# Minibinder variants against the lichenan-specific phosphotransferase enzyme IIA component

The target was the lichenan-specific phosphotransferase enzyme IIA component from Bacillota.

Target sequence: MVDENSIFEIIAYGGNARAKAYEAIERAKNGDFDMAEKHLKEADDEMHKAHDVQTRIIQEEAQGIKQELSVLLVHAQDHLMTAMAERTLIENLIDLYRRVQELEAELKAIKRCCGDEKTDR

Starting minibinder sequence: GRLTRKIALLYGKRFVDAAFIIDPEMGEEMLRVYEAYEASDAGDDEEAAEDFIRALLLIWVAYQ

Modelled complex:
């Protein structure tokens, strides 16, 4: 049977990773892309901790210690995998916010260069 | 609790869907395993359901 502490660790690290990913997108919304990237790395660190627990369970089975997969453990794995999917989507959203900021800067540069009083815009 | 075929398929589909978001190649691998289990005649064999979920988790670990 998989140790309950291992199940708890997967859930806790996954929740921490999810929370950090959402902190990252909030920073990106405010234009603070340096902190957004830092928070994404913090989310990745939490995910690595959860993956280490997962890998240990799998390696014990490869050594002949087959452990029962409880529904609670499978639910913990689901929790972690959805956190990872959310982190992936959040990274894409951050890239989009960054691109929007770049386009805004390019537009402002064009307006300074080209005069600008054209109006129907 | 006990991992039934119905519960394993429900969580397996969630794993497949999440995998496609994370890495489409991982999603394709998991989908092949999911479809094989769905088509199997294992019924409510608990060991078969556990082996199915383990196969998905092994794929996930391999993509780390």
């Amino acid at each position: 049977m998989v140790d309950e502490n291992s199940i708890f660790e997967i859930i806790a690290y996954g929740g921490n990773a999810r929370a950090k990913a959402y902190e990252a997108i909030e920073r990106a919304k405010n234009g603070d892309f340096d902190m957004a990237e830092k928070h994404l790395k913090e989310a990745d660190d939490e995910m690595h901790k959860a993956h280490d627990v997962q890998t240990r369970i799998i390696q014990e089975e490869a050594q002949g210690i087959k452990q029962e997969l409880s529904v609670l453990l499978v639910h913990a794995q689901d929790h972690l995998m959805t956190a990872m999917a959310e982190r992936t989507l959040i990274e894409n959203l951050i890239d989009l916010y960054r691109r929007v900021q770049e386009l805004e800067a390019e537009l402002k540069a064009i307006k300074r260069c080209c005069g600008d009083e054209k109006t129907d815009r | 609790g006990r991992l039934t075929r119905k519960i394993a398929l429900l969580y397996g589909k969630r794993f497949v869907d999440a995998a496609f978001i994370i890495d489409p190649e991982m999603g394709e691998e998991m989908l092949r395993v999911y479809e094989a289990y769905e088509a199997s005649d294992a019924g409510d064999d608990e060991e078969a359901a556990e082996d199915f979920i383990r196969a998905l988790l092994l794929i996930w670990v391999a993509y780390q």

All structures, and all judgments of whether a mutation strengthened, weakened or maintained binding, were computed rather than measured.

## 1. Tyr11 and Ile22

Mutating binder Tyr11 to Leu and Ile22 to Val greatly reduced predicted binding relative to the starting baseline. On helix 1, Tyr11 had contacted target Val74, His75 and Asp78, hydrogen-bonding to His75, while Ile22 lay against target Met81, Met84 and Ala85. The smaller side chains may have covered these surfaces poorly, but the variant could not be placed reliably.

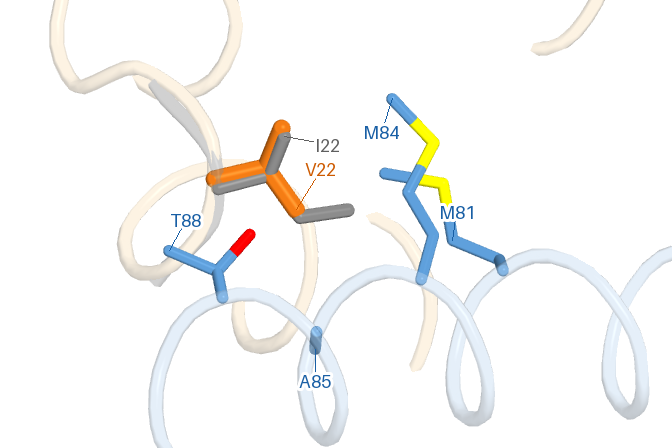
Binder Ile22 (gray) to Val (orange), with target Met81, Met84, Ala85 and Thr88 (blue). Only one of the repeated predictions is pictured each time, with dashes for its possible hydrogen bonds; the text goes by what most predictions agree on, which may be fewer bonds.

## 2. Arg2 and Arg14

With Arg2 to Gln and Arg14 to Val, the binder scored far below the baseline. Loop residue Arg2 had only grazed target Val71, whereas Arg14 on helix 1 had formed a salt bridge with target Asp78. Losing that charge pair seemed the likelier cause, although the new binding arrangement was uncertain.

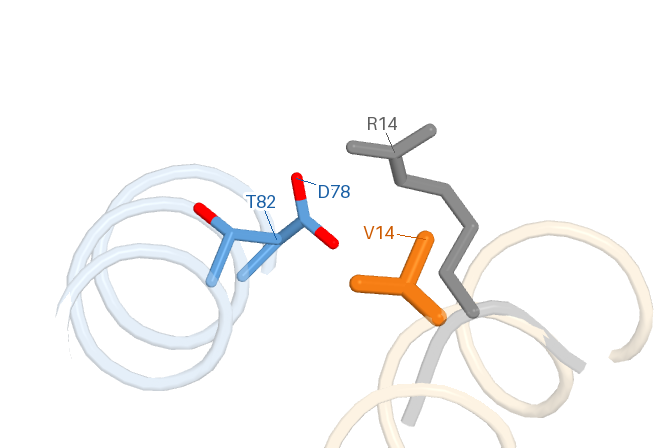
Binder Arg14 to Val, overlaid on the earlier pose, with target Asp78 and Thr82.

## 3. Tyr11 and Val61

Binder Tyr11 to Leu, now paired with Val61 to Leu, sharply reduced predicted binding. Val61 on helix 3 had rested against target Gln54 and Ile58. No dependable complex emerged, and the mutation shared with step 1 suggested a need for the ring or hydroxyl of Tyr11.

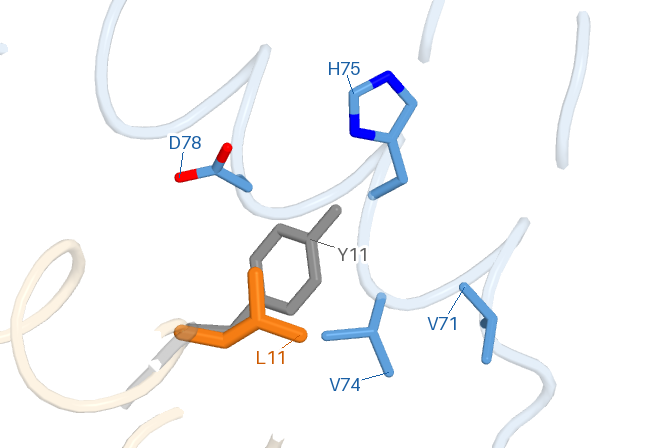
Binder Tyr11 to Leu, with target Val71, Val74, His75 and Asp78.

## 4. Ile21 and Asp51

The binder carrying Ile21 to Met and Asp51 to Leu scored far below the baseline. On helix 1, Met21 retained contact with target Ala85 and Leu89 but not Thr88. On helix 3, Leu51 could not replace the aspartate's salt bridge to target Lys66, and binder Glu47 lost its bridge to that lysine too. Either site could have been responsible.

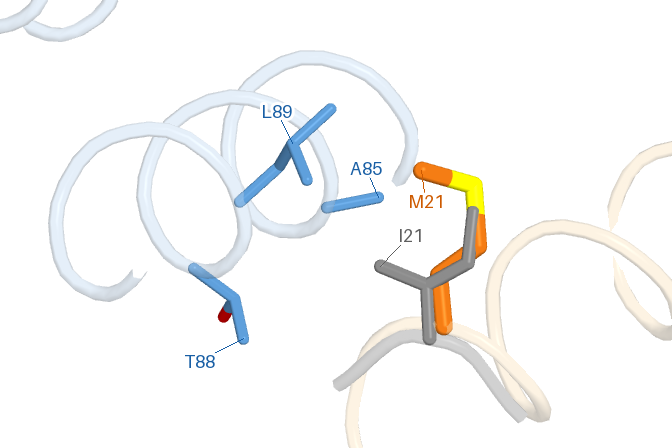
Binder Ile21 to Met, with target Ala85, Thr88 and Leu89.

## 5. Trp60 and Val61

Binder Trp60 to Leu and Val61 to His improved predicted binding, and both entered the baseline. Trp60 on helix 3 had spanned target His51, Gln54, Gln77, Leu80, Met81 and Met84, of which leucine kept only the methionines. His61 contacted target Thr55 instead of Gln54 while retaining Ile58. Elsewhere, binder Ile53 gained target Val74 and binder Ile22 lost target Met81. Polar histidine may have suited the threonine, but the contacts did not clearly explain the gain.

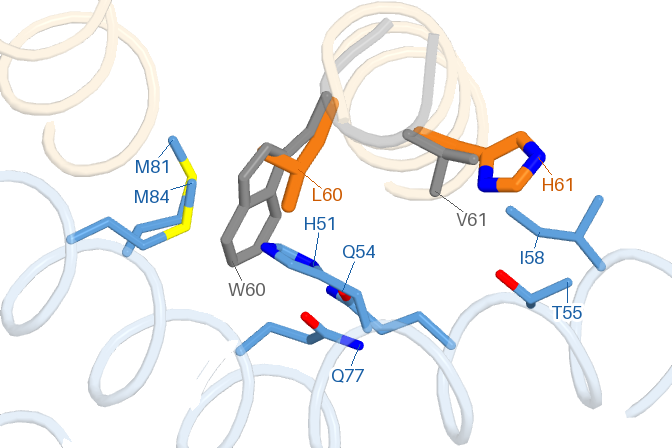
Binder Trp60 to Leu and Val61 to His, with target His51, Gln54, Thr55, Ile58, Gln77, Met81 and Met84.

## 6. Glu50 and Leu60

Changing binder Glu50 to Lys and Leu60 to Phe left the design far below the new baseline. On helix 3, Lys50 replaced a like-charge approach to target Glu68 with a salt bridge, and Phe60 added target Gln54. However, binder Asp51 lost its bridge to target Lys66, and binder Arg54 lost its packing against target Lys66 and Leu69. These losses may have outweighed the gains.

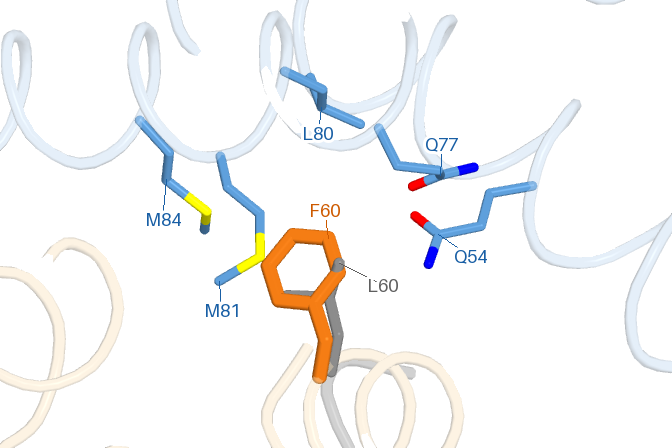
Binder Leu60 to Phe, with target Gln54, Gln77, Leu80, Met81 and Met84.

## 7. Glu50 and Leu60

When binder Glu50 to Lys accompanied Leu60 to Trp, predicted binding was greatly reduced. Lys50 again paired with target Glu68, Trp60 added target Gln54, Gln77 and Leu80, and binder Ile22 regained target Met81. These apparently favorable contacts left the decline unexplained.

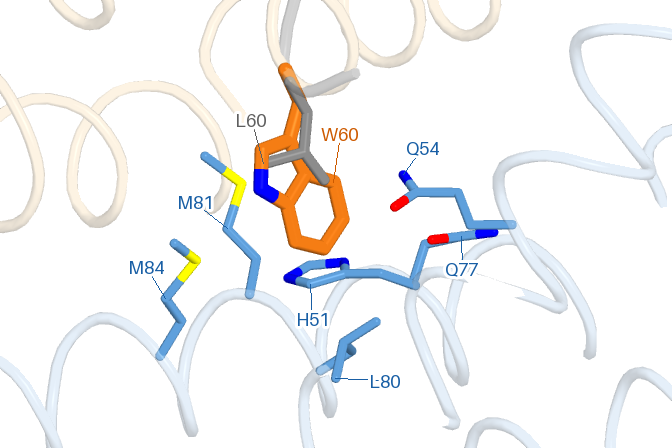
Binder Leu60 to Trp, with target His51, Gln54, Gln77, Leu80, Met81 and Met84.

## 8. Phe15 and Arg54

Binder Phe15 to Pro with Arg54 to Pro scored far below the baseline. Phe15 had covered target Gln77, Asp78 and Met81. Arg54 had formed a salt bridge with target Glu61 and a hydrogen bond to the target Gln67 backbone. Proline removed those side chains and probably distorted helices 1 and 3, although no reliable bound structure was obtained.

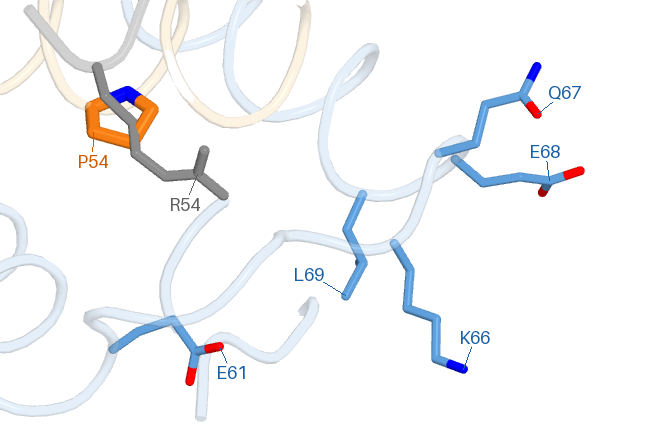
Binder Arg54 to Pro, with target Glu61, Lys66, Gln67, Glu68 and Leu69.

## 9. Arg54 and Leu57

Mutating binder Arg54 to Gln and Leu57 to Ser reduced predicted binding. The neutral glutamine still touched target Glu61 but lacked arginine's salt bridge and its contacts with target loop residues Lys66, Gln67 and Leu69. One helical turn away, Ser57 met target Ile58 instead of Gln77, while binder His61 lost contact with that isoleucine.

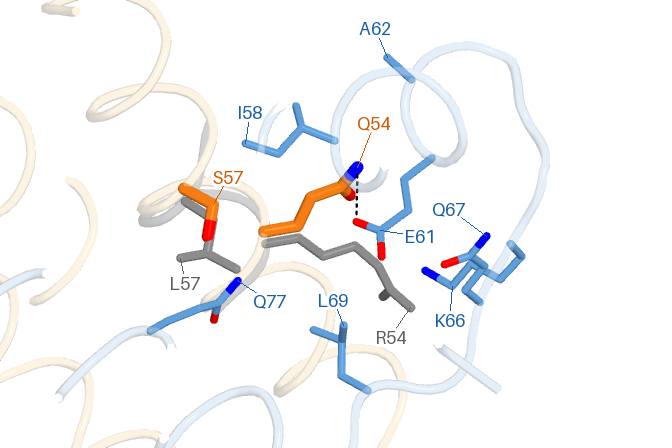
Binder Arg54 to Gln and Leu57 to Ser, with target Ile58, Glu61, Lys66, Gln67, Leu69 and Gln77.

## 10. Arg14 and Glu50

With Arg14 to His and Glu50 to Tyr, the binder scored far below the baseline. Its placement was too uncertain to assign contacts. Histidine, shorter and usually neutral, probably could not reproduce arginine's salt bridge to target Asp78, consistent with step 2, though Tyr50 may have contributed.

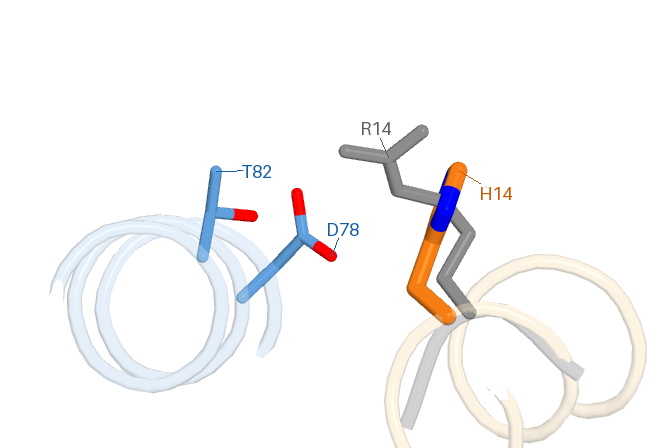
Binder Arg14 to His, overlaid on the earlier pose, with target Asp78 and Thr82.

## 11. Ala18 and Leu60

Binder Ala18 to Asn with Leu60 to His scored above the baseline and replaced it. On helix 1, alanine had touched only target Met81, whereas Asn18 also reached target Ala85 and hydrogen-bonded to target Thr82. Binder Arg14 gained a hydrogen bond to the same threonine. Because His60 simply kept leucine's contacts with target Met81 and Met84, the new polar bonds were a plausible, though unisolated, cause.

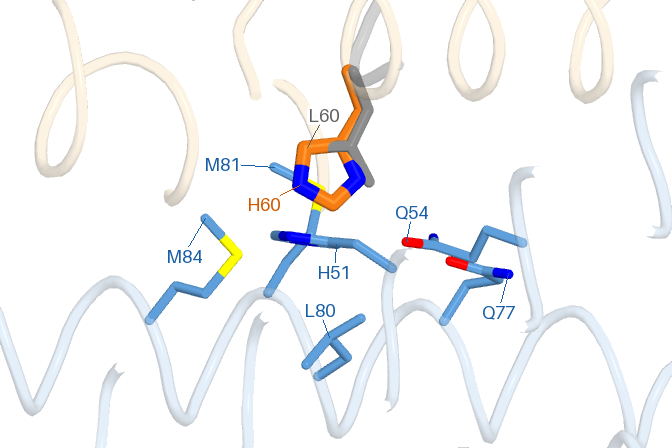
Binder Leu60 to His, with target His51, Gln54, Gln77, Leu80, Met81 and Met84.

## 12. Glu50 and His61

Combining binder Glu50 to Lys with His61 to Arg sharply reduced predicted binding. Lys50 bridged to target Glu68, and Arg61 kept a hydrogen bond that histidine made to target Thr55 in this baseline, but lost the packing against target Thr55 and Ile58. Packing also disappeared between binder Arg54 and target Glu61 and Leu69, and between binder Leu58 and target Ile58, suggesting a poorly seated helix 3.

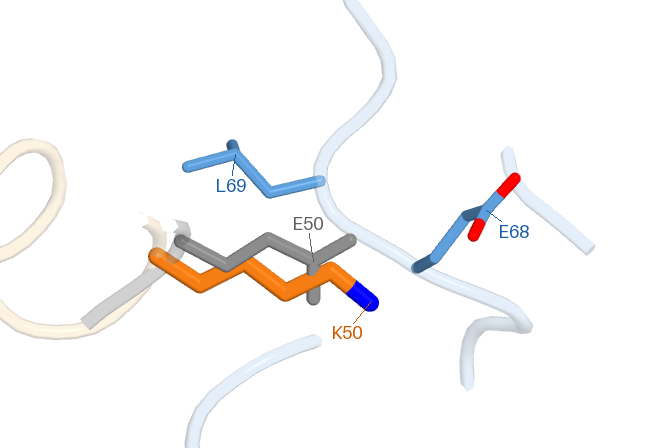
Binder Glu50 to Lys, with target Glu68 and Leu69.

## 13. Glu50 and His60

After binder Glu50 to Gln and His60 to Trp, predicted binding was improved, and both mutations were carried forward. Gln50 removed the like-charge pairing with target Glu68, lay against it, and hydrogen-bonded to the target Leu69 backbone. The larger Trp60 ring added target Gln54, Gln77 and Leu80. Binder Ile22 and Met26 gained target Met81, although binder Arg54 lost its packing against target Glu61. The contrast with step 7 suggested that lysine had been the liability there, but position 18 also differed.

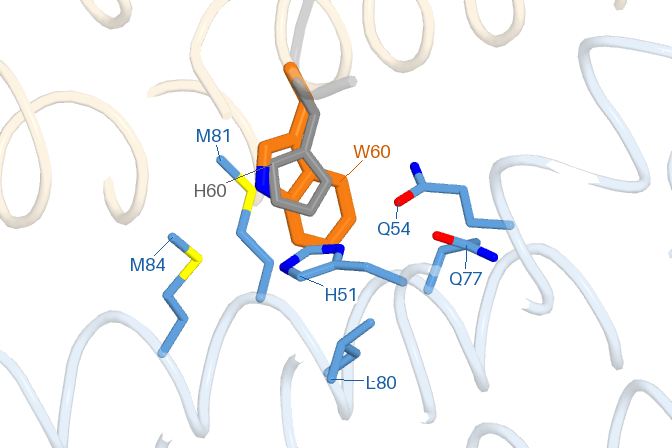
Binder His60 to Trp, with target His51, Gln54, Gln77, Leu80, Met81 and Met84.

## 14. Glu46 and Ile53

The binder with Glu46 to Leu and Ile53 to Lys, both on helix 3, scored far below the updated baseline. Leu46 removed a negative charge near target Glu68 but made no lasting contact. Lys53 kept target Leu69 and added Val74, and binder Gly1 gained a backbone hydrogen bond with target Val71, while binder Arg54 lost target Leu69. Placing a charge against hydrophobic residues may have been costly.

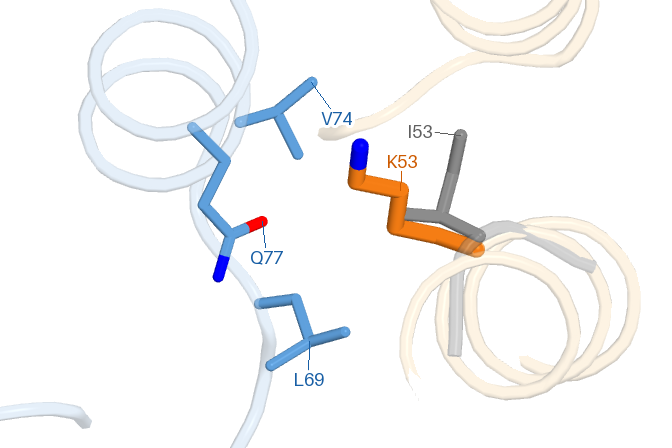
Binder Ile53 to Lys, with target Leu69, Val74 and Gln77.

## 15. Tyr11 and Asp17

Binder Tyr11 to Leu and Asp17 to Phe greatly reduced predicted binding. Leu11 retained only target Val74, losing Asp78 and the packing and hydrogen bond with His75, and binder Ile7 lost target Val71. Position 17 on helix 1 made no consistent target contact in either form, so losing tyrosine was the likelier cause.

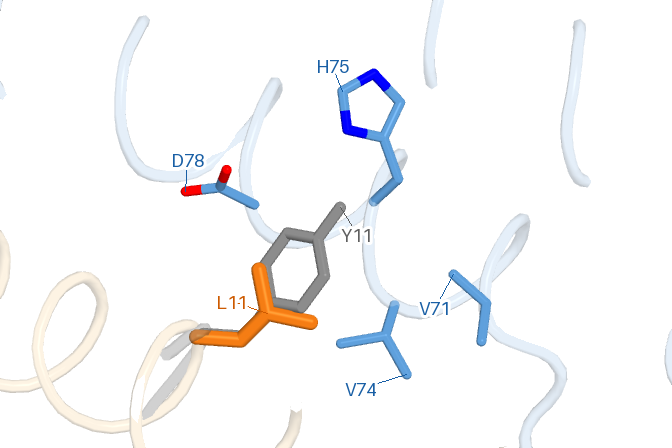
Binder Tyr11 to Leu, with target Val71, Val74, His75 and Asp78.

## 16. Ile22 and Leu57

Changing binder Ile22 to Glu and Leu57 to Val put the design far below the baseline. Glu22 hydrogen-bonded to target Thr88 and the Ala85 backbone but gave up packing against target Met81 and Ala85, and binder Met26 also lost Met81. The shorter Val57 only brushed target Ile58 and Gln77. The new polar bonds apparently did not compensate for the lost packing.

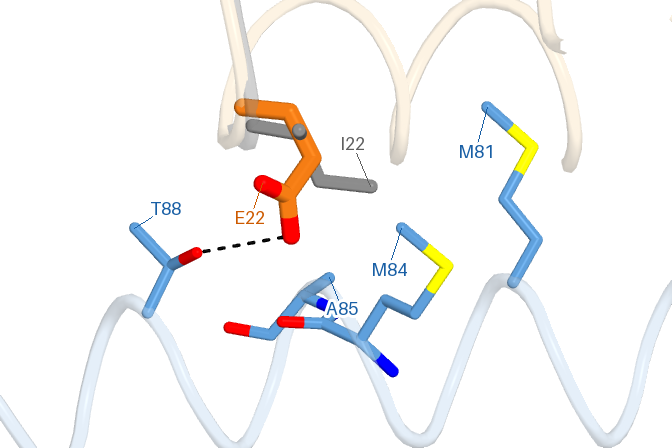
Binder Ile22 to Glu, with target Met81, Met84, Ala85 and Thr88.

## Best design and target preferences

The step 13 design was best overall, scoring far above the start with a confidently predicted interface. It carried Ala18 to Asn, Glu50 to Gln and Val61 to His, with position 60 restored to tryptophan.

Final sequence: GRLTRKIALLYGKRFVDNAFIIDPEMGEEMLRVYEAYEASDAGDDEEAAQDFIRALLLIWHAYQ

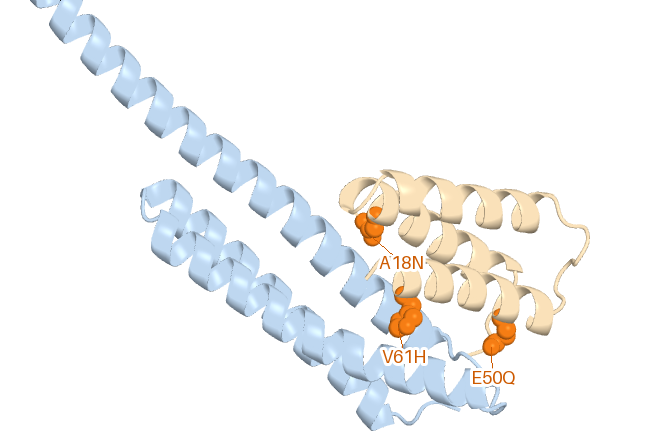
The final complex, with the target pale blue, the binder pale orange and side chains differing from the start as orange spheres.

Because mutations came in pairs, individual preferences remained inferences. On binder helix 1, the predictions favored a hydrogen-bonding aromatic, Tyr11, at target His75, positive Arg14 at target Asp78, and polar Asn18 at target Thr82. Hydrophobic binder Phe15 and Ile22 covered the surface around target Met81.

On helix 3, they favored neutral, polar Gln50 beside target Glu68, acidic Asp51 at target Lys66, and Arg54 at target Glu61 and the adjoining loop. Nonpolar Ile53 and Leu57 suited target Leu69 and Gln77, respectively, and the His61 ring suited target Thr55 and Ile58. Binder position 60 accepted Leu, His or Trp against target Met81 and Met84, depending on accompanying mutations.

The predictions disfavored variants with helical prolines, charges at binder positions 22 or 53, shorter side chains at 11, 14, 54 or 57, or lysine at 50 despite its salt bridge.